Mutating a nanobody against a tetratricopeptide repeat protein

Target sequence: MRAYREALRRCPDDRAALSLLGLQLIETGRAAEAVSLLVKVAGGRSRDADLLLVLGTAQLATEPERGRRTLARFLAVAPAGHPAVPRIRDLLLHPVPRYRLNVGT

Starting nanobody: QVQLQESGGGLVQPGGSLRLSCAASGSVDDILAMGWYRQPPGKQREWVATISLSGRTVYADSVKGRFAISRDNAKNTVYLQMNDLKPEDTAVYYCNAFLLFGRSWGQGTQVTVSS

Computed backbone of the complex, before any changes:
Amino acid sequence: MRAYREALRRCPDDRAALSLLGLQLIETGRAAEAVSLLVKVAGGRSRDADLLLVLGTAQLATEPERGRRTLARFLAVAPAGHPAVPRIRDLLLHPVPRYRLNVGT
Amino acid sequence: QVQLQESGGGLVQPGGSLRLSCAASGSVDDILAMGWYRQPPGKQREWVATISLSGRTVYADSVKGRFAISRDNAKNTVYLQMNDLKPEDTAVYYCNAFLLFGRSWGQGTQVTVSS
Repeated sequence: MRAYREALRRCPDDRAALSLLGLQLIETGRAAEAVSLLVKVAGGRSRDADLLLVLGTAQLATEPERGRRTLARFLAVAPAGHPAVPRIRDLLLHPVPRYRLNVGT
Repeated sequence: QVQLQESGGGLVQPGGSLRLSCAASGSVDDILAMGWYRQPPGKQREWVATISLSGRTVYADSVKGRFAISRDNAKNTVYLQMNDLKPEDTAVYYCNAFLLFGRSWGQGTQVTVSS
């Protein structure tokens, strides 16, 4: 944990790489691994909107209520005009994503 | 649903440049990131570059310093500027979008770098 956190301080681009890795894990059906990776960096103190967005998306697949709380944190820290804000705001008005209902799982 | 349309592929000499474009249409509000993958002849598809909604970029080591990804949010279009092209860059290049629930792919555009 300390060495990982220290690497992020030295290499800010690692946060971009972590977000990309998280998205790749979600896409390949490994959302729980994405949560494990990202929660270490985007715990209760993160104000990185992009990390919170990816973490919350991964959590929607594994623990939906936790994902919704993380996405609410995203809305609280996202800069005005962030492109995902309207979509995430709309998503949080509904308990279950319609896309998942149509897929049957 | 998101549709992706690539353009800008072609034949180029080693050391040359190309600019690929990928226009997104449909439910574009679902897009979390866009990027480029490529499939060299006889090889598996490999990641090239990704750009986040906020403009953060990440590159595969093999293209870092030579390729640049950019995004025009108003047009929902991403670009891949490919400089100092090498025969190893020959591939079908696919645009993709990470969506809130799923992923979308373009049909691909051929890039050929003749030795």

The target was a tetratricopeptide repeat protein from Nonomuraea wenchangensis, possibly just one domain of it. The site was mostly helical, with hydrophobic A16, L20 and L23 flanked by polar Q24, E27, D48 and D50, plus a stretch from H82 to L91. Numbering is sequential along each chain, with no antibody scheme. All structures and binding outcomes here are predictions from modelled interfaces, not measurements. Each step mutated the incumbent, the best design up to then.

Under the first mutations, D30W and F98I, predicted affinity went down. Binder D30 had formed a salt bridge with target R87, and F98 had rested against target L23, Q24 and E27. The variant could not be placed with confidence, so its contacts and the role of each mutation remained unclear.

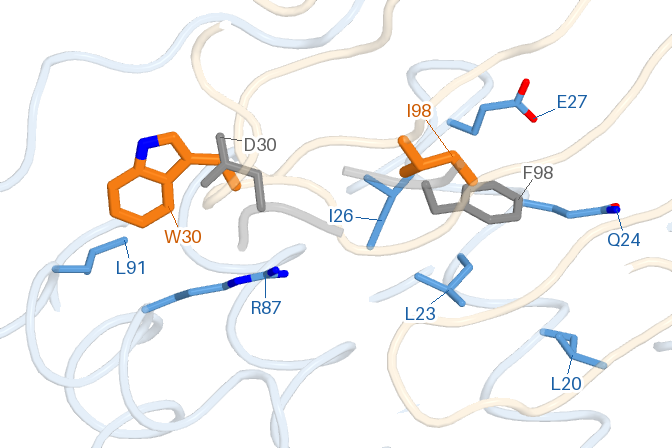
F98I and D30W near target L23, Q24, E27 and R87, with old side chains gray, new ones orange and target residues blue. The close-ups each come from a single predicted structure, whose polar contacts are dashed; the text counts only contacts that most of the models share.

The D29G and G102M variant, also built from the starting design, was modelled as the weaker binder. Binder D29 had only grazed target R87, and neither new residue held a steady contact. Binder F101 even gained target L101, so the contacts left the loss unexplained.

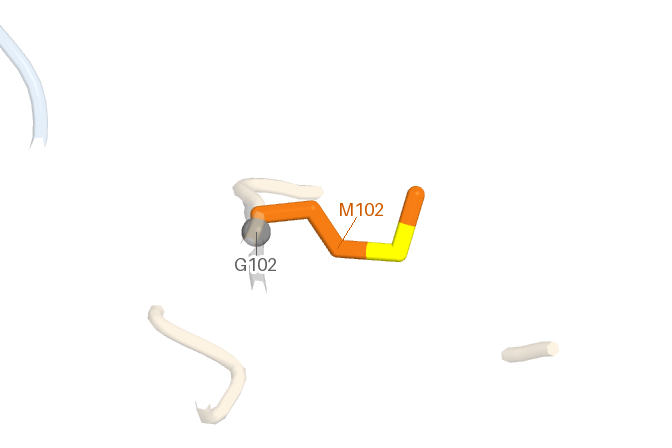
G102M, with the old binder laid onto the new pose and no target residue close enough to draw.

The bottom line on T50H with S52F was improved predicted binding, and this became the incumbent. Binder S52 had hardly reached target D50, whereas F52 lay across target A16, S19, L20, L23 and D50. H50 touched target L20 as threonine had. A ring covering exposed hydrophobic surface plausibly outweighed the contacts that binder L32 and V58 lost, though this step did not separate the mutations.

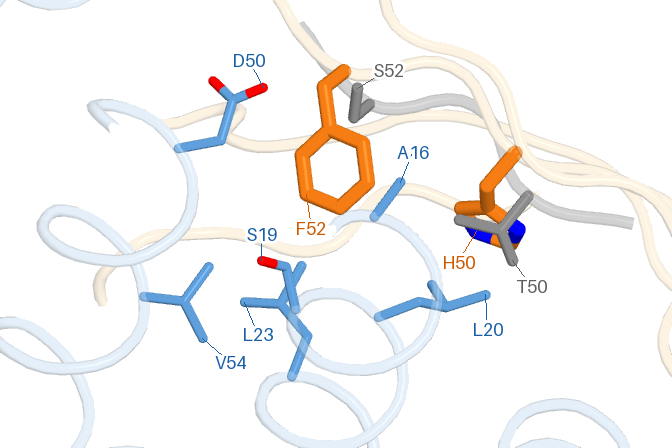
S52F and T50H beside target A16, S19, L20, L23 and D50.

Next came D29S, whose computed effect was neutral. Serine settled against target R87, which aspartate had only brushed, while binder F98 lost target E27. The charge at position 29 seemed dispensable, but the incumbent stayed.

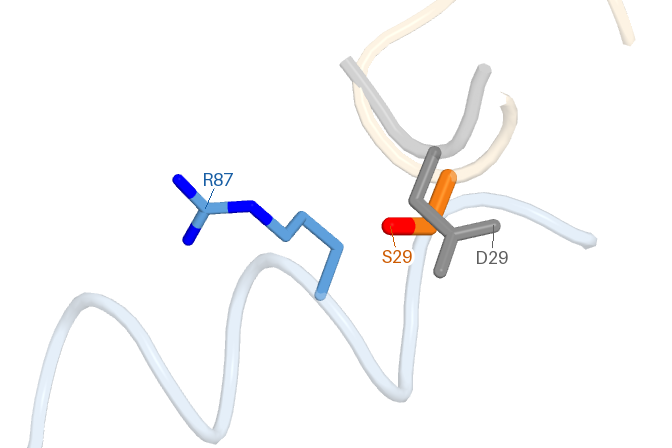
D29S beside target R87.

The model suggested that L53I with V58Y greatly hindered recognition of the target. Binder I53 kept leucine's contacts with target H82, P83 and A84, while Y58 traded target A17 for L20. The pose shifted, and binder R56 and F98 lost contacts. Tyrosine may have been too bulky beside the target's small alanines, but isoleucine could also have contributed.

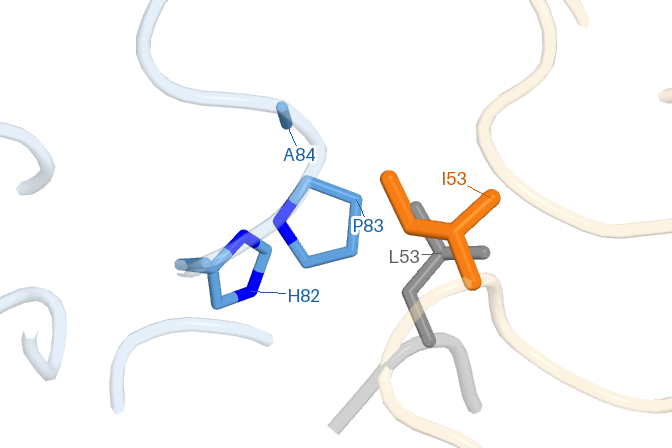
L53I beside target H82, P83 and A84.

Under F98Y and L99W, predicted affinity fell. Binder Y98 met target L20, L23, Q24 and E27 just as phenylalanine had, and position 99 had no stable contact before or after. The contacts offered no explanation.

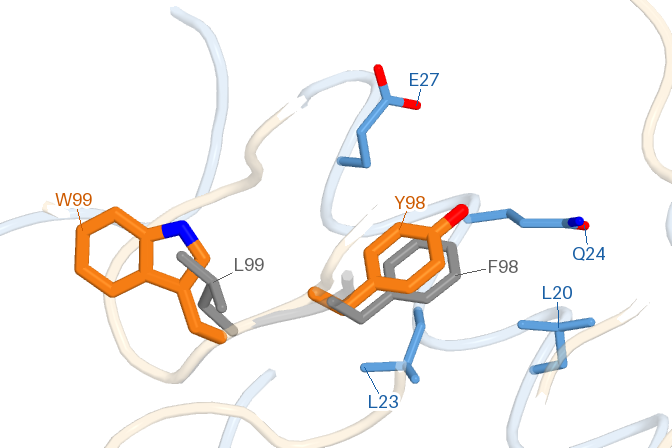
F98Y and L99W with target L20, L23, Q24 and E27.

The F98M variant was predicted to be a far weaker binder than the incumbent. Where the ring had spanned target L20, L23, Q24 and E27, methionine held only L23. The pose moved, and binder F52 and V58 lost target L23 and A17, respectively. A flexible chain apparently could not replace a broad, rigid ring.

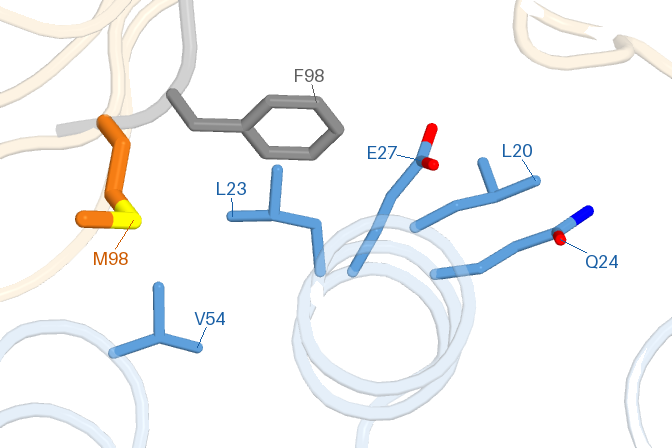
F98M among target L20, L23, Q24, E27 and V54.

For L53P, the bottom line was better modelled binding, making it the new incumbent. Binder P53 kept target H82 and P83 but let go of A84. The binder's S54 backbone gained a hydrogen bond to target D50, R103 gained one to target Q24, and L32 recovered target L23, although Y37 and F98 each gave up a contact. Proline restricts the backbone and may have held CDR2 in a suitable shape.

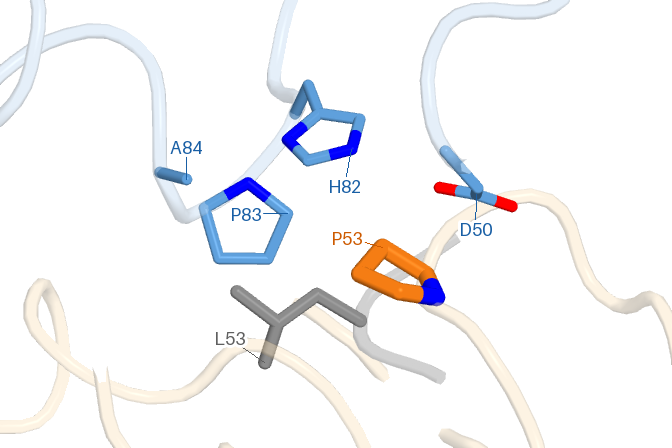
L53P with target D50, H82, P83 and A84.

Pairing D29S with the reversion H50T was neutral for predicted binding and was not kept. Binder S29 exchanged target P86 for R87 and a hydrogen bond to the P83 backbone, while T50 touched target L20 as histidine had. Histidine thus looked optional, pointing to F52 as the likelier source of the earlier gain.

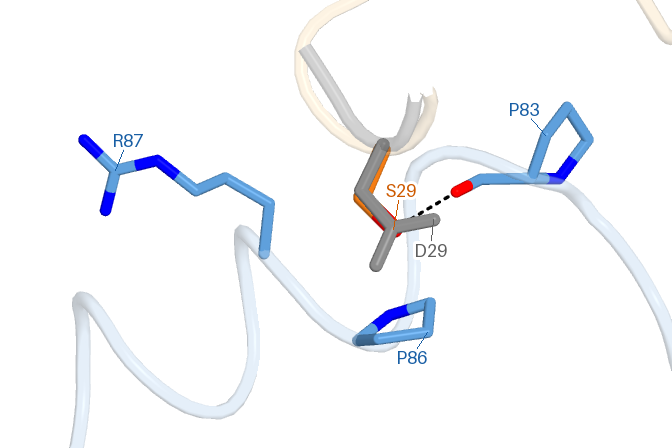
D29S with target P83, P86 and R87.

According to the model, Y59G with F98M strongly hindered recognition. Binder position 59 lost a marginal contact with target A7, and R103 lost its bond to target Q24. M98 retained target L20, L23 and Q24 this time, so reaching the same neighbours did not guarantee an equal fit. The glycine's share was unknown.

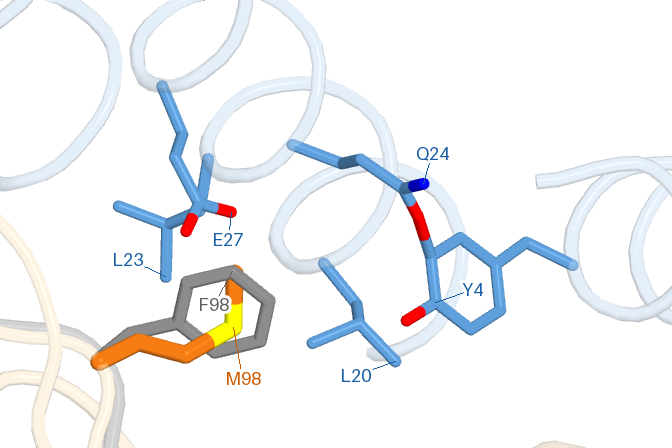
F98M with target Y4, L20, L23, Q24 and E27.

Under A33Y and F101D, computed affinity dropped sharply. Binder A33 had just skimmed target L23. Y33 pressed against target L23 and V54, but binder L32 and F52 both lost L23, and the S54 backbone bond went too. D101 lacked even phenylalanine's faint contact with target R87. The tyrosine may have crowded out its neighbours, though it was never tested alone.

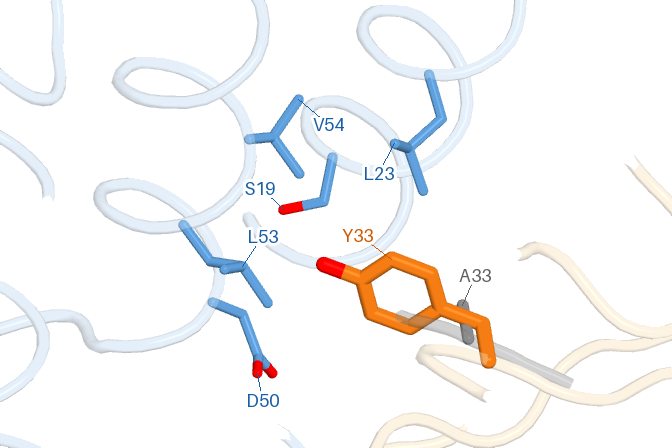
A33Y among target S19, L23, D50, L53 and V54.

The F52E and V58Y variant came out as a much weaker binder in the model. Binder E52 hydrogen bonded to target S19, but abandoned A16, L20 and L23 and put a negative charge near target D50. Binder Y58 kept target A16 while losing A17 and L20. Lost hydrophobic cover and charge repulsion were both plausible causes.

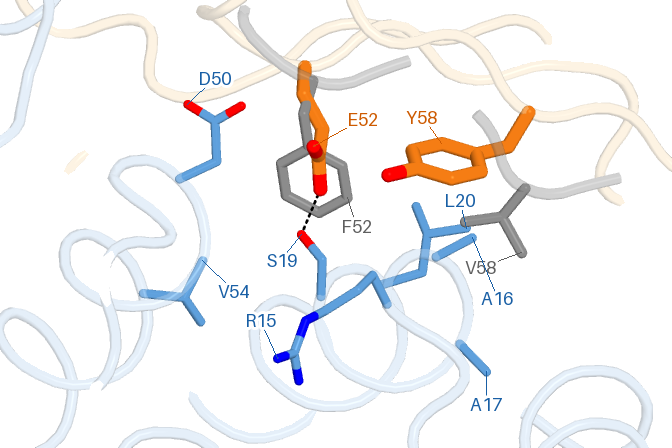
F52E and V58Y with target A16, A17, S19, L20 and D50.

The upshot of L100Q was unaffected predicted binding, so leucine stayed. Binder L100 had touched target T57 and R87. Glutamine lost T57 but added a hydrogen bond to R87, as did the binder's D29 backbone. Polar contacts seemingly made up for the lost packing.

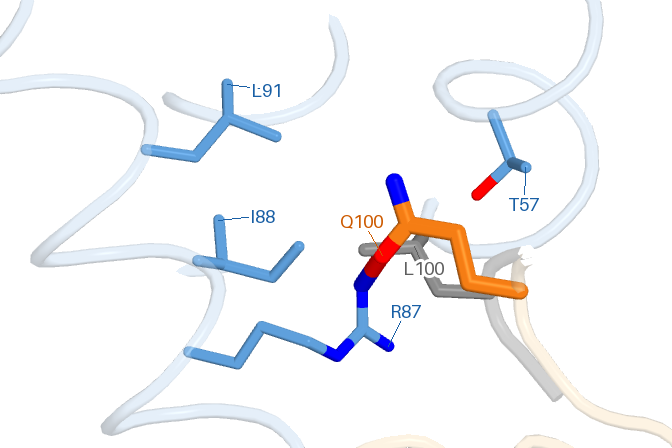
L100Q with target T57, R87, I88 and L91.

The computed effect of S54Y was unfavorable. Binder S54 had hydrogen bonded to target D50 through both side chain and backbone. Tyrosine instead reached target P79, G81 and H82 and bonded to the A80 backbone. These new contacts apparently did not repay the loss of D50.

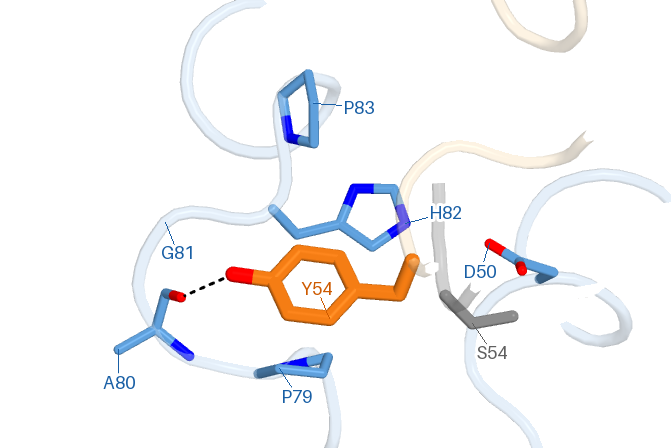
S54Y with target D50 and P79 through P83.

Modelling suggested that V58T with F98M severely hindered recognition. Binder T58 held target A16 and A17 but lost L20, while M98 kept the ring's neighbours. The binder's S54 backbone and R103 lost their bonds to target D50 and Q24. Since F98M had been costly alone, threonine's effect could not be judged.

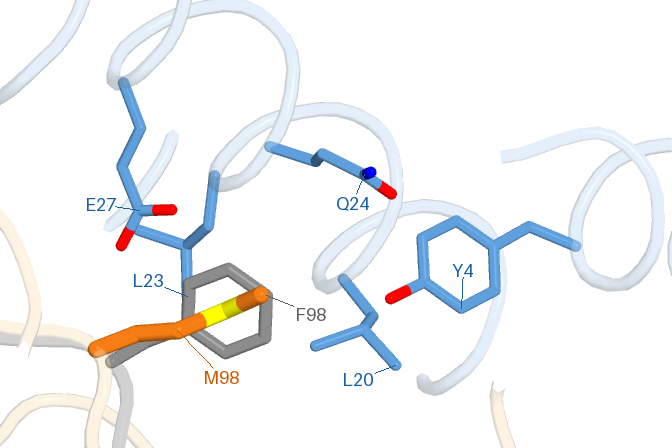
F98M beside target L20, L23, Q24 and E27.

Under D29S and R103S, predicted affinity went up, and the pair entered the incumbent. Binder S29 left target P86 and only grazed P83, A84 and R87. Binder R103 had bonded to target Q24 and formed a salt bridge with E27, whereas S103 hydrogen bonded to E27. Binder Y37 regained target Q24, F98 regained E27 and L32 reached T57, though a few other contacts went. D29S had been neutral earlier, so the likelier cause was the smaller residue at 103 making room for its neighbours.

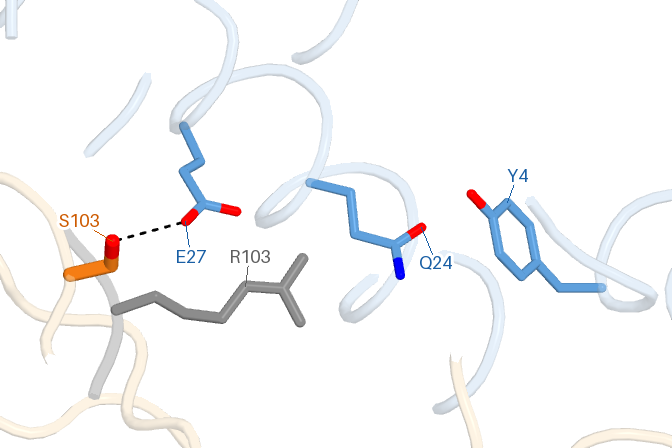
R103S with target Y4, Q24 and E27.

The F98Y variant of this incumbent was predicted to be neither stronger nor weaker, and was not kept. Tyrosine preserved the contacts with target L20, L23, Q24 and E27, consistent with the ring being what mattered. This cast suspicion on L99W for the earlier loss, although the background had changed.

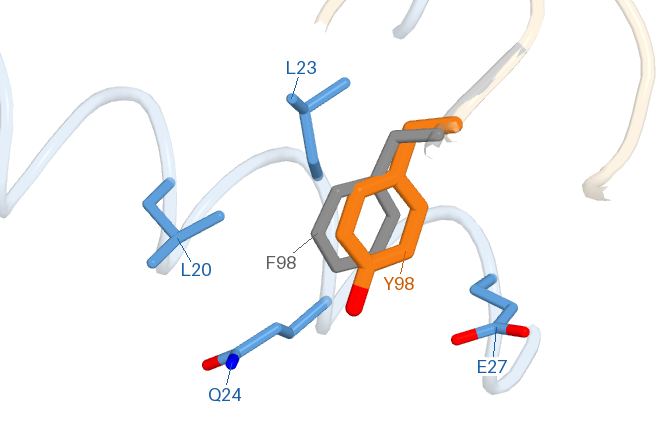
F98Y with target L20, L23, Q24 and E27.

For A33S with F98Y, the verdict was unchanged modelled binding, and the incumbent stood. Binder S33 skimmed target L23 as alanine had, and Y98 again matched phenylalanine's contacts. Both conservative swaps appeared tolerated.

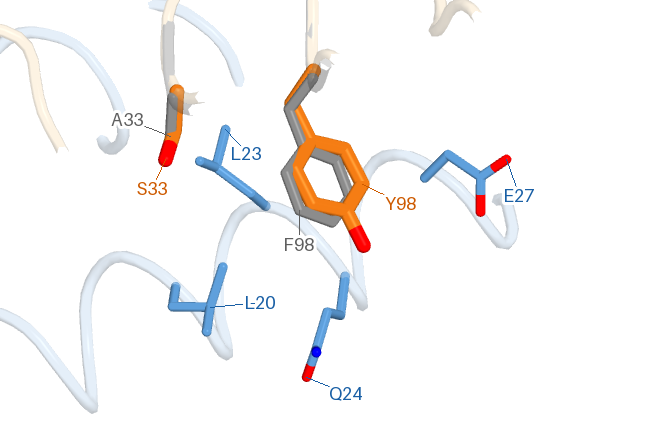
F98Y and A33S with target L20, L23, Q24 and E27.

The best design carried D29S, T50H, S52F, L53P and R103S. It had a confidently modelled interface and was predicted to bind far better than the start.

Final nanobody: QVQLQESGGGLVQPGGSLRLSCAASGSVSDILAMGWYRQPPGKQREWVAHIFPSGRTVYADSVKGRFAISRDNAKNTVYLQMNDLKPEDTAVYYCNAFLLFGSSWGQGTQVTVSS

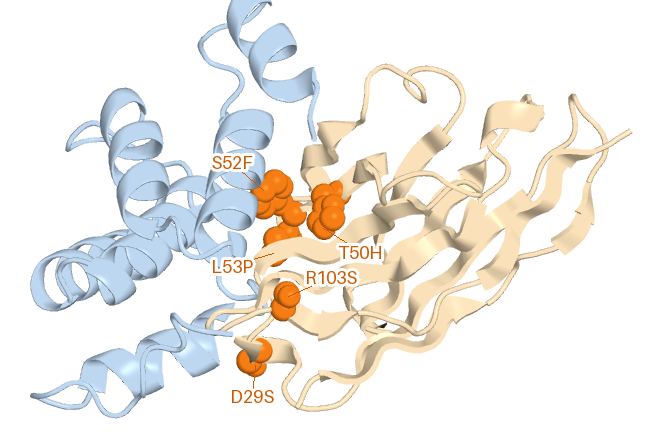
The final complex, with the target pale blue, the binder pale orange and side chains changed from the start as orange spheres.

For this target, the predictions favored aromatic cover over its L20 and L23, supplied by phenylalanine at binder position 52 and phenylalanine or tyrosine at 98, with L32, W47 and V58 alongside. They favored proline at binder 53 against target H82 and P83, and serine at 54 bonding to target D50. Salt bridges from binder D30 to target R87 and from binder R56 to target D48 and D50 remained in the best model. Serine appeared to suit binder 103 beside target E27, while 29, 50 and 100 tolerated the alternatives kept or found neutral above.

The clearest things to avoid, by these predictions, were methionine at binder 98 and tyrosine at 54. An acid at 52 and tyrosine at 33 or 58 also looked unpromising, though each was tried only alongside another mutation.